Tuning a helical minibinder against a fish SPRY-associated protein

The target is a SPRY-associated domain-containing protein from Clupeocephala, a group of bony fishes, and the sequence used may be a single domain of it.

Target sequence: AFHFNTTCLSLYFFCVGRLTGCKLTDTSCKVLASVLSSNPSHLRELDLSNNDLKDSGVKLLSAGLGDPHCRLETLRLSGCLVTEEGCASLVSALRSNPSHLRELDLSYNHPGDSGVRLLSAGLEDPHCRLEKLKYVEGLCQCSYQTCFTFQAS

The site combines a helix with neighbouring loops, and the binder is a helical protein of 71 residues.

Starting binder: SSEAVERAFDEYAEAGKDSSIMKAYYKLFRVIYEERKEELEKEGNEEELRKLREEMEEVLKKDIEFYRKNQ

Co-folded model of the target and the binder:
Amino acid sequence: AFHFNTTCLSLYFFCVGRLTGCKLTDTSCKVLASVLSSNPSHLRELDLSNNDLKDSGVKLLSAGLGDPHCRLETLRLSGCLVTEEGCASLVSALRSNPSHLRELDLSYNHPGDSGVRLLSAGLEDPHCRLEKLKYVEGLCQCSYQTCFTFQAS
Amino acid sequence: SSEAVERAFDEYAEAGKDSSIMKAYYKLFRVIYEERKEELEKEGNEEELRKLREEMEEVLKKDIEFYRKNQ
Repeated sequence: AFHFNTTCLSLYFFCVGRLTGCKLTDTSCKVLASVLSSNPSHLRELDLSNNDLKDSGVKLLSAGLGDPHCRLETLRLSGCLVTEEGCASLVSALRSNPSHLRELDLSYNHPGDSGVRLLSAGLEDPHCRLEKLKYVEGLCQCSYQTCFTFQAS
Repeated sequence: SSEAVERAFDEYAEAGKDSSIMKAYYKLFRVIYEERKEELEKEGNEEELRKLREEMEEVLKKDIEFYRKNQ
């Protein structure tokens, strides 16, 4: 059975959103994309970790991320079943709206060599402000400690 | 209770009636709640349904309070 985690379902209306482990669906992702593209948009940090978004959910979210109204600075998608296709969607969104996102966490996903190449190529864009990118494949044991990004190469 | 969560949604809608962003959050919370409720009803899991209702009430109340404090 799925458990709703109240400490992980918290949307502070203006700046920080946390929807970890919420069993988000494609319908949820589409509506969330509309939140990201709202005018005015106040959301700066969003944690969607441990939702089975898959590439389809990420593609829907990417429409919101790519919208110029989106001012998101931190996006966490740890453990969301993202593969190279989802990475391509994220890179496309960053090209459309490159000025704000500074941190992207894709740890515990499956970007593959292709996804890593796409993300790395996106970082070479001179308009890209991304400062921190995580895509480590593997076990992270940091429930109460800082997780660090490791490049699997 | 089912009635209590619906009152919380109604209060949220009223609090945010002039805010496009709160209308978007209302739709998001509604979608999450209804899809999870439907799943749990199919499973016959009354304990998890009770927890879902209580958690959703709490989230909605906290967001209303936050919105009011930041107007």

Structures and binding outcomes here all come from computation, with nothing measured experimentally.

Initially, binder Tyr25, Lys27, Leu28 and Val31, all in its second helix, lie along the target helix spanning Thr27 to Val35. Binder Ile32 meets target Leu19 and Leu24, and binder Phe66 meets target Phe13 and Phe14. Each round mutates the template, meaning the best design so far.

Round 1. Does Y25W + L28M + E39D + N70V help or hurt binding?

Result: It is predicted to hurt. In the template, Tyr25 contacts target Leu11 and Val35, Leu28 contacts target Val31 and Leu32, and Glu39 forms a salt bridge with target Lys23. The variant has no reliable pose, so the cause cannot be traced.

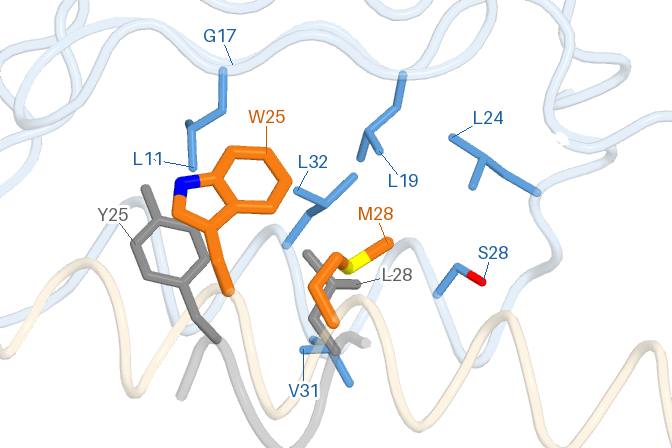
L28M and Y25W near target Leu11, Val31 and Leu32, with old side chains gray, new ones orange and target residues blue. The close-ups each come from a single predicted structure, whose polar contacts are dashed; some don't hold up in repeat predictions, and the text doesn't count them.

Round 2. Is the I21F + E39Y version a better binder than the template?

Result: No, they are predicted to be on par. Binder Ile21 only grazes target Val35 and Ser38, whereas phenylalanine reaches target Phe14 and His42. Tyr39 gives up the salt bridge to target Lys23. Gain and loss may cancel, or neither may matter much.

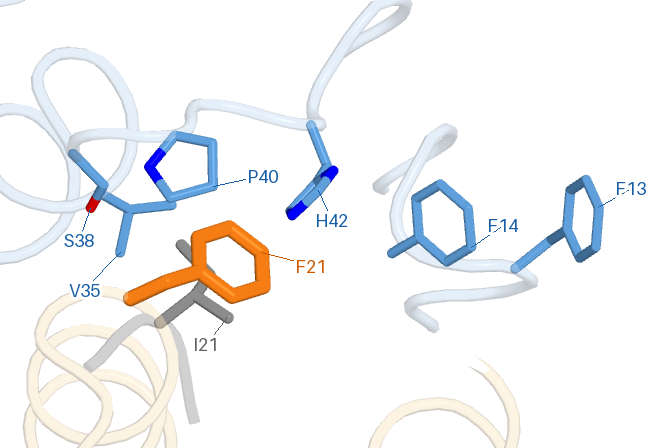
I21F near target Phe14, Val35, Ser38 and His42.

Round 3. Would Y25F + L28Y improve the binder?

Result: Probably not; predicted binding is far worse, and the model cannot place the variant confidently. Position 25 loses its hydroxyl, while position 28 brings a large ring with a polar tip to target Val31 and Leu32. Burying that tip could be costly, though neither mutation is tested alone.

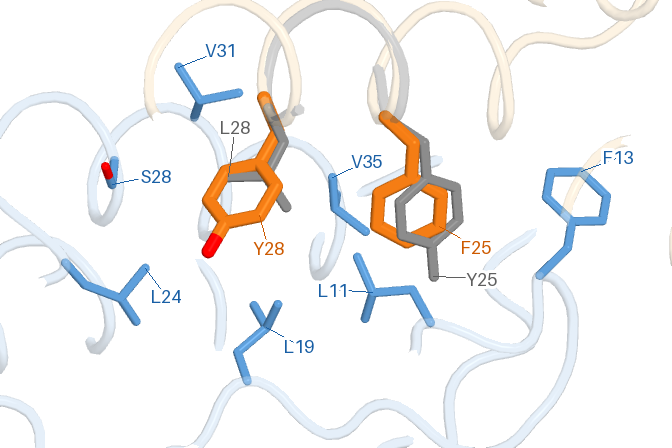
L28Y and Y25F laid onto the template's pose, near target Leu11, Val31 and Val35.

Round 4. What does Y25F + L28Q + V31F + E55L do to binding?

Result: It hurts in the prediction, leaving no dependable pose. Gln28 puts an amide where leucine met hydrophobic target residues, and Phe31 adds bulk where valine lay against target Thr27 and Ser28. Either could disturb the fit.

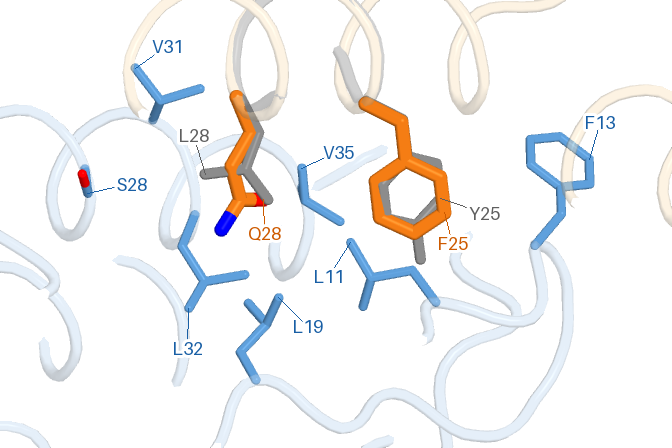
L28Q and Y25F laid onto the template's pose, near target Leu11, Val31, Leu32 and Val35.

Round 5. Does E35F + R36Q + V59L + D63E make a better binder than the template?

Result: No, a poorer one is predicted, with its placement uncertain. Gln36 removes a positive charge near target Lys23, but Phe35 cannot reproduce glutamate's hydrogen bond to target Thr25. Losing that bond is a plausible cause, since the original Val59 and Asp63 hardly reach the target.

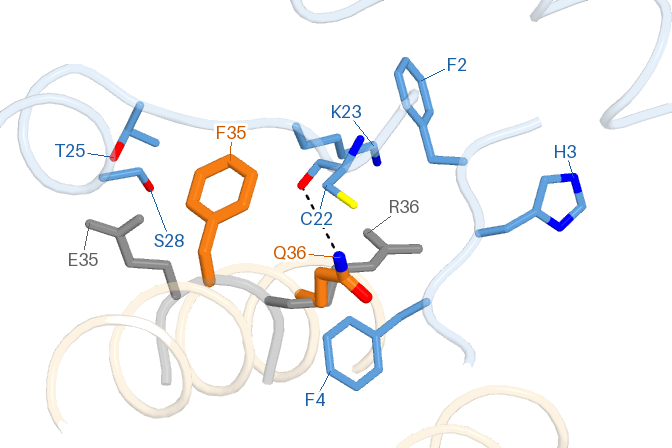
E35F and R36Q near target Lys23, Thr25 and Ser28.

Round 6. Would F29L + E43D make the binder better?

Result: Probably not; predicted binding looks unchanged. Binder Leu29 contacts target Leu11 as phenylalanine did, and position 43 has no lasting contact either way. The ring at 29 seems dispensable here, and the starting design remains the template.

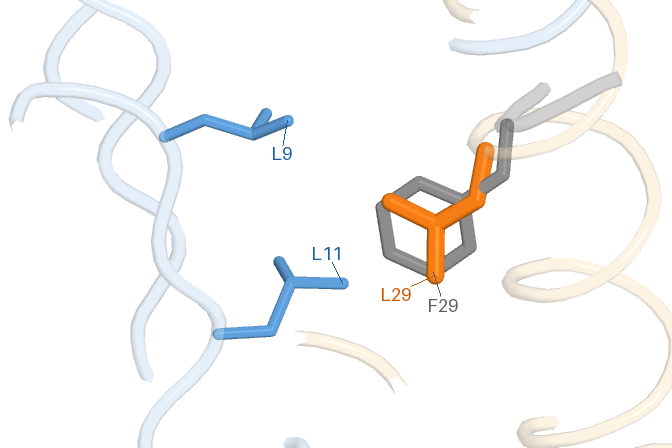
F29L near target Leu9 and Leu11.

Round 7. Does I21E + K27E help or hurt binding?

Result: It helps greatly in the prediction, and becomes the template. Where isoleucine made glancing contact, Glu21 lies against target Ser38, Ser41 and His42 and hydrogen-bonds to both the backbone and side chain of His42. This polar loop appears to suit a carboxylate. Glu27 touches target Val31 less than lysine did, so the contacts point toward Glu21, although the pair is not separated.

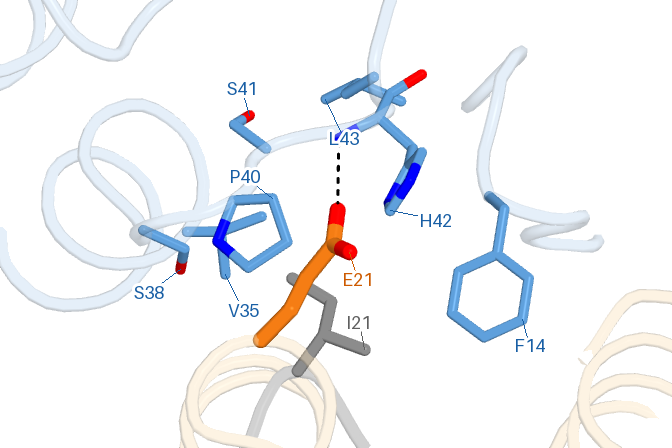
I21E near target Ser38, Ser41 and His42.

Round 8. Is the L28F + D63K version better than the template?

Result: No, the two are computed to be about equal. Binder Phe28 keeps target Val31 and Leu32 and reaches Leu19, Leu24 and Ser28, but the pose shifts and binder Ile32 loses those same Leu19 and Leu24 contacts. Lys63 also loosens contact with target Tyr12. The larger ring seems merely to redistribute packing.

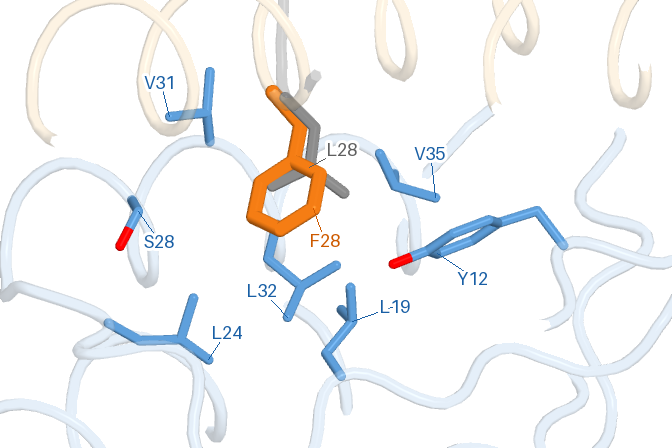
L28F near target Leu19, Leu24, Val31 and Leu32.

Round 9. Would E21D + F66Y improve the binder?

Result: Probably not; it looks far worse in the model. Binder Asp21 keeps a hydrogen bond to target His42 but loses the backbone bond and the packing along that loop. Tyr66 retains target Phe13 and Phe14 and adds Tyr12. Aspartate is one carbon shorter than glutamate, suggesting that reach matters beyond charge.

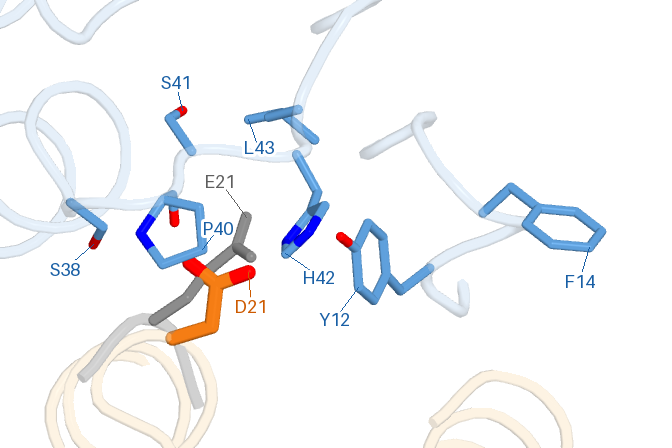
E21D near target Ser38, Ser41 and His42.

Round 10. What does E21Q + F29L + K62A + D63W do to binding?

Result: It is predicted to hurt badly. Binder Gln21 rests against target Phe14 and His42 without glutamate's hydrogen bonds. The pose shifts, Leu29 leaves target Tyr12, and new contacts from Ala62 and Trp63 do not compensate. Glutamine has glutamate's length, so the carboxylate itself may matter.

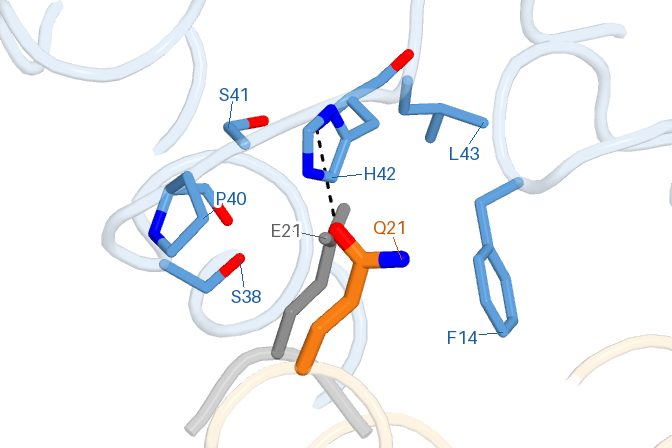
E21Q near target Phe14, Ser41 and His42.

Round 11. Does E21Y + L28K make a better binder than the template?

Result: No, a much poorer one is predicted, and no trustworthy pose emerges. Tyr21 removes the carboxylate that bonded to target His42, while Lys28 brings a charge to target Val31, Leu32 and Val35. Both are plausible liabilities.

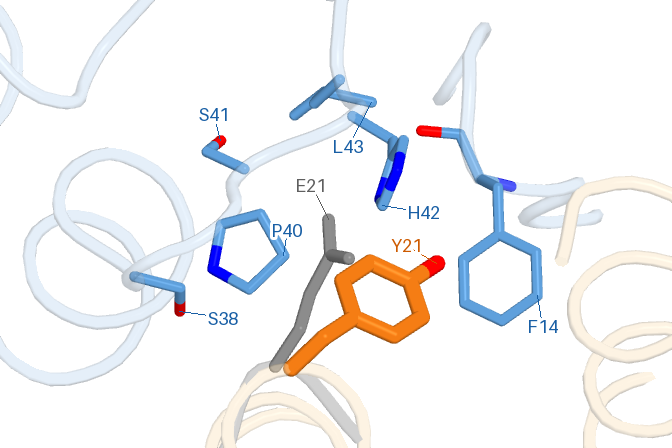
E21Y laid onto the template's pose, near target Phe14, Ser38 and His42.

Round 12. Would E21P + Y25Q + E39Y + L52M make the binder better?

Result: Probably not; computed binding is far worse, with no settled pose. Pro21 cannot make glutamate's hydrogen bonds, Gln25 replaces a ring that lay against target Tyr12 and Val35, and Tyr39 cannot form the salt bridge. Their separate costs are unknown.

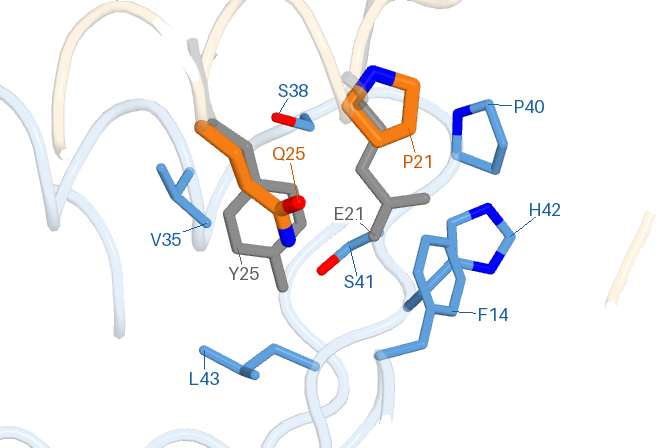
E21P and Y25Q near target Val35, Ser38 and His42.

Round 13. Does E35L + R36Q help or hurt binding?

Result: It hurts greatly in the prediction, and the binder adopts a different pose. Leu35 loses glutamate's hydrogen bonds to target Thr25 and Ser28, while Gln36 moves from target Lys23 to bond with the backbone of Arg18. Glu35 may hold the helix in register, but here, as in round 5, Arg36 changes with it.

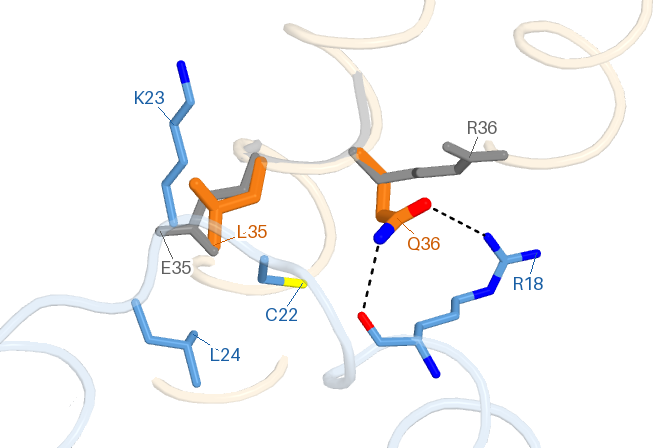
R36Q and E35L, with the old binder laid onto the new pose, near target Arg18, Cys22, Lys23 and Leu24.

Round 14. Is the A24R + N45D version better than the template?

Result: Yes, it is predicted to bind better, and it becomes the template. Binder Ala24 contacted only target Val35. Arginine keeps that contact, extends along Ser34 and Ser38, and hydrogen-bonds to Ser37 and the backbone of Ser34. Its long chain and polar tip seem suited to this serine-rich helix end. Binder position 45, in a loop, stays clear of the target, making Arg24 the likelier contributor.

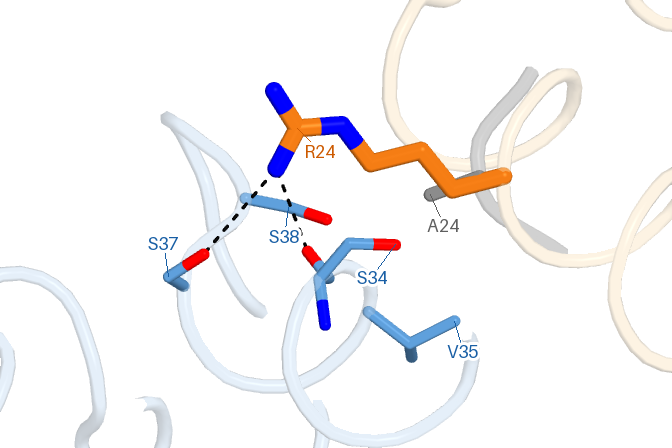
A24R near target Ser34, Val35, Ser37 and Ser38.

Round 15. Would E27R + L28M improve the binder?

Result: Probably not; predicted binding is worse. Binder Met28 keeps leucine's partners, target Val31, Leu32 and Val35. Arg27 gives up glutamate's contact with target Val31 and only brushes Ser34. It also places a positive charge one turn from binder Arg24, which may be unfavorable, though methionine could share the blame.

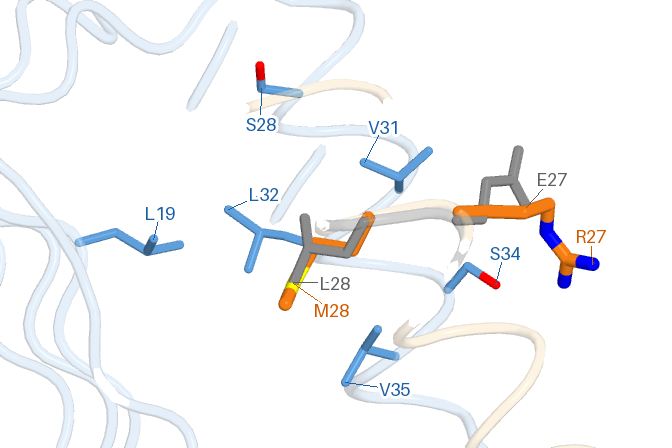
L28M and E27R near target Val31, Leu32, Ser34 and Val35.

Round 16. What does Y12W + S20Q + E21D + Y25T do to binding?

Result: It is predicted to hurt severely. Binder Asp21 again keeps only a side-chain hydrogen bond to target His42, and the small Thr25 loses target Leu11 and scarcely reaches Val35. Binder Gln20 gains a bond to the backbone of target Asn39, while Trp12 stays off the interface. The shortened side chains probably account for the loss.

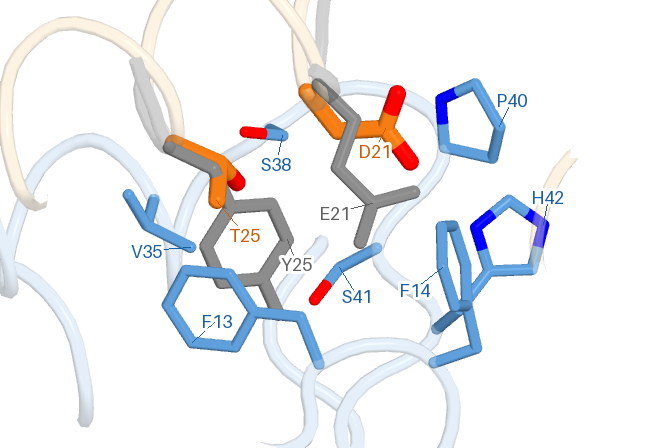
E21D and Y25T near target Val35, Ser38, Ser41 and His42.

Round 17. Does Y25L + Y26A + E38A + L40F make a better binder than the template?

Result: Yes, it is predicted to bind better, and all four mutations are kept. Binder Leu25 holds target Val35 and trades Leu11 for Tyr12, so an aromatic ring appears unnecessary there. Phe40 gains contact with target Thr6, while positions 26 and 38 remain off the interface. Some other contacts disappear, and no single mutation can be credited.

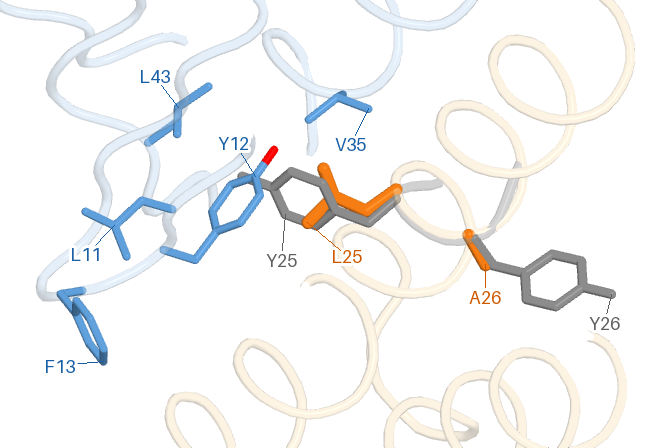
Y25L and Y26A near target Leu11, Tyr12 and Val35.

The best design overall is that of round 17, carrying I21E + A24R + Y25L + Y26A + K27E + E38A + L40F + N45D. It is predicted to bind far better than the start, with a confidently modelled interface.

Final binder: SSEAVERAFDEYAEAGKDSSEMKRLAELFRVIYEERKAEFEKEGDEEELRKLREEMEEVLKKDIEFYRKNQ

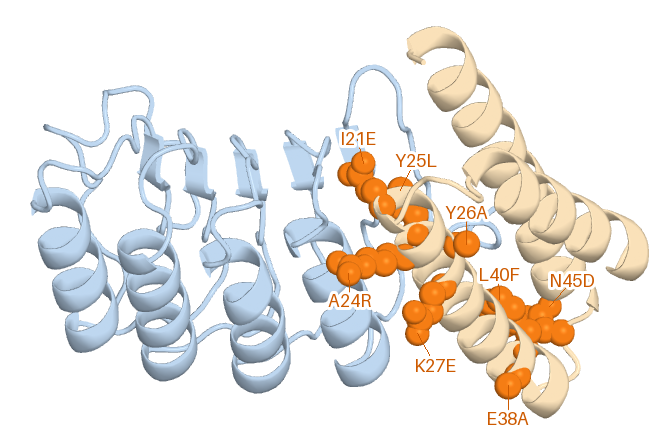
The final complex, with the target pale blue, the binder pale orange and side chains that differ from the start as orange spheres.

The predictions favor a binder helix with a hydrophobic middle and polar contacts at both ends. At one end, binder Glu21 bonds to target His42 and binder Arg24 to the backbone of target Ser34. At the other, binder Glu35 bonds to target Thr25, with Arg36 alongside. Glu39 pairs with target Lys23, though one variant loses this without a net predicted cost.

In between, the models favor binder Leu25 against target Tyr12 and Val35, Leu28 against target Val31 and Leu32, the compact Val31 against target Thr27 and Ser28, and Ile32 against target Leu19 and Leu24. Glutamate at 27 appears preferable to a positive residue. Binder Phe29 and Phe66 cover the target's aromatic loop from Tyr12 to Phe14, while Phe40, Glu48, Leu52 and Glu55 meet target Thr6 and Thr7.

The predictions argue against replacing Glu21, even with aspartate or glutamine, putting polar or charged groups at 28, using glutamine or threonine at 25, and removing Glu35 and Arg36 together. Because every round combines mutations, each of these preferences remains an inference.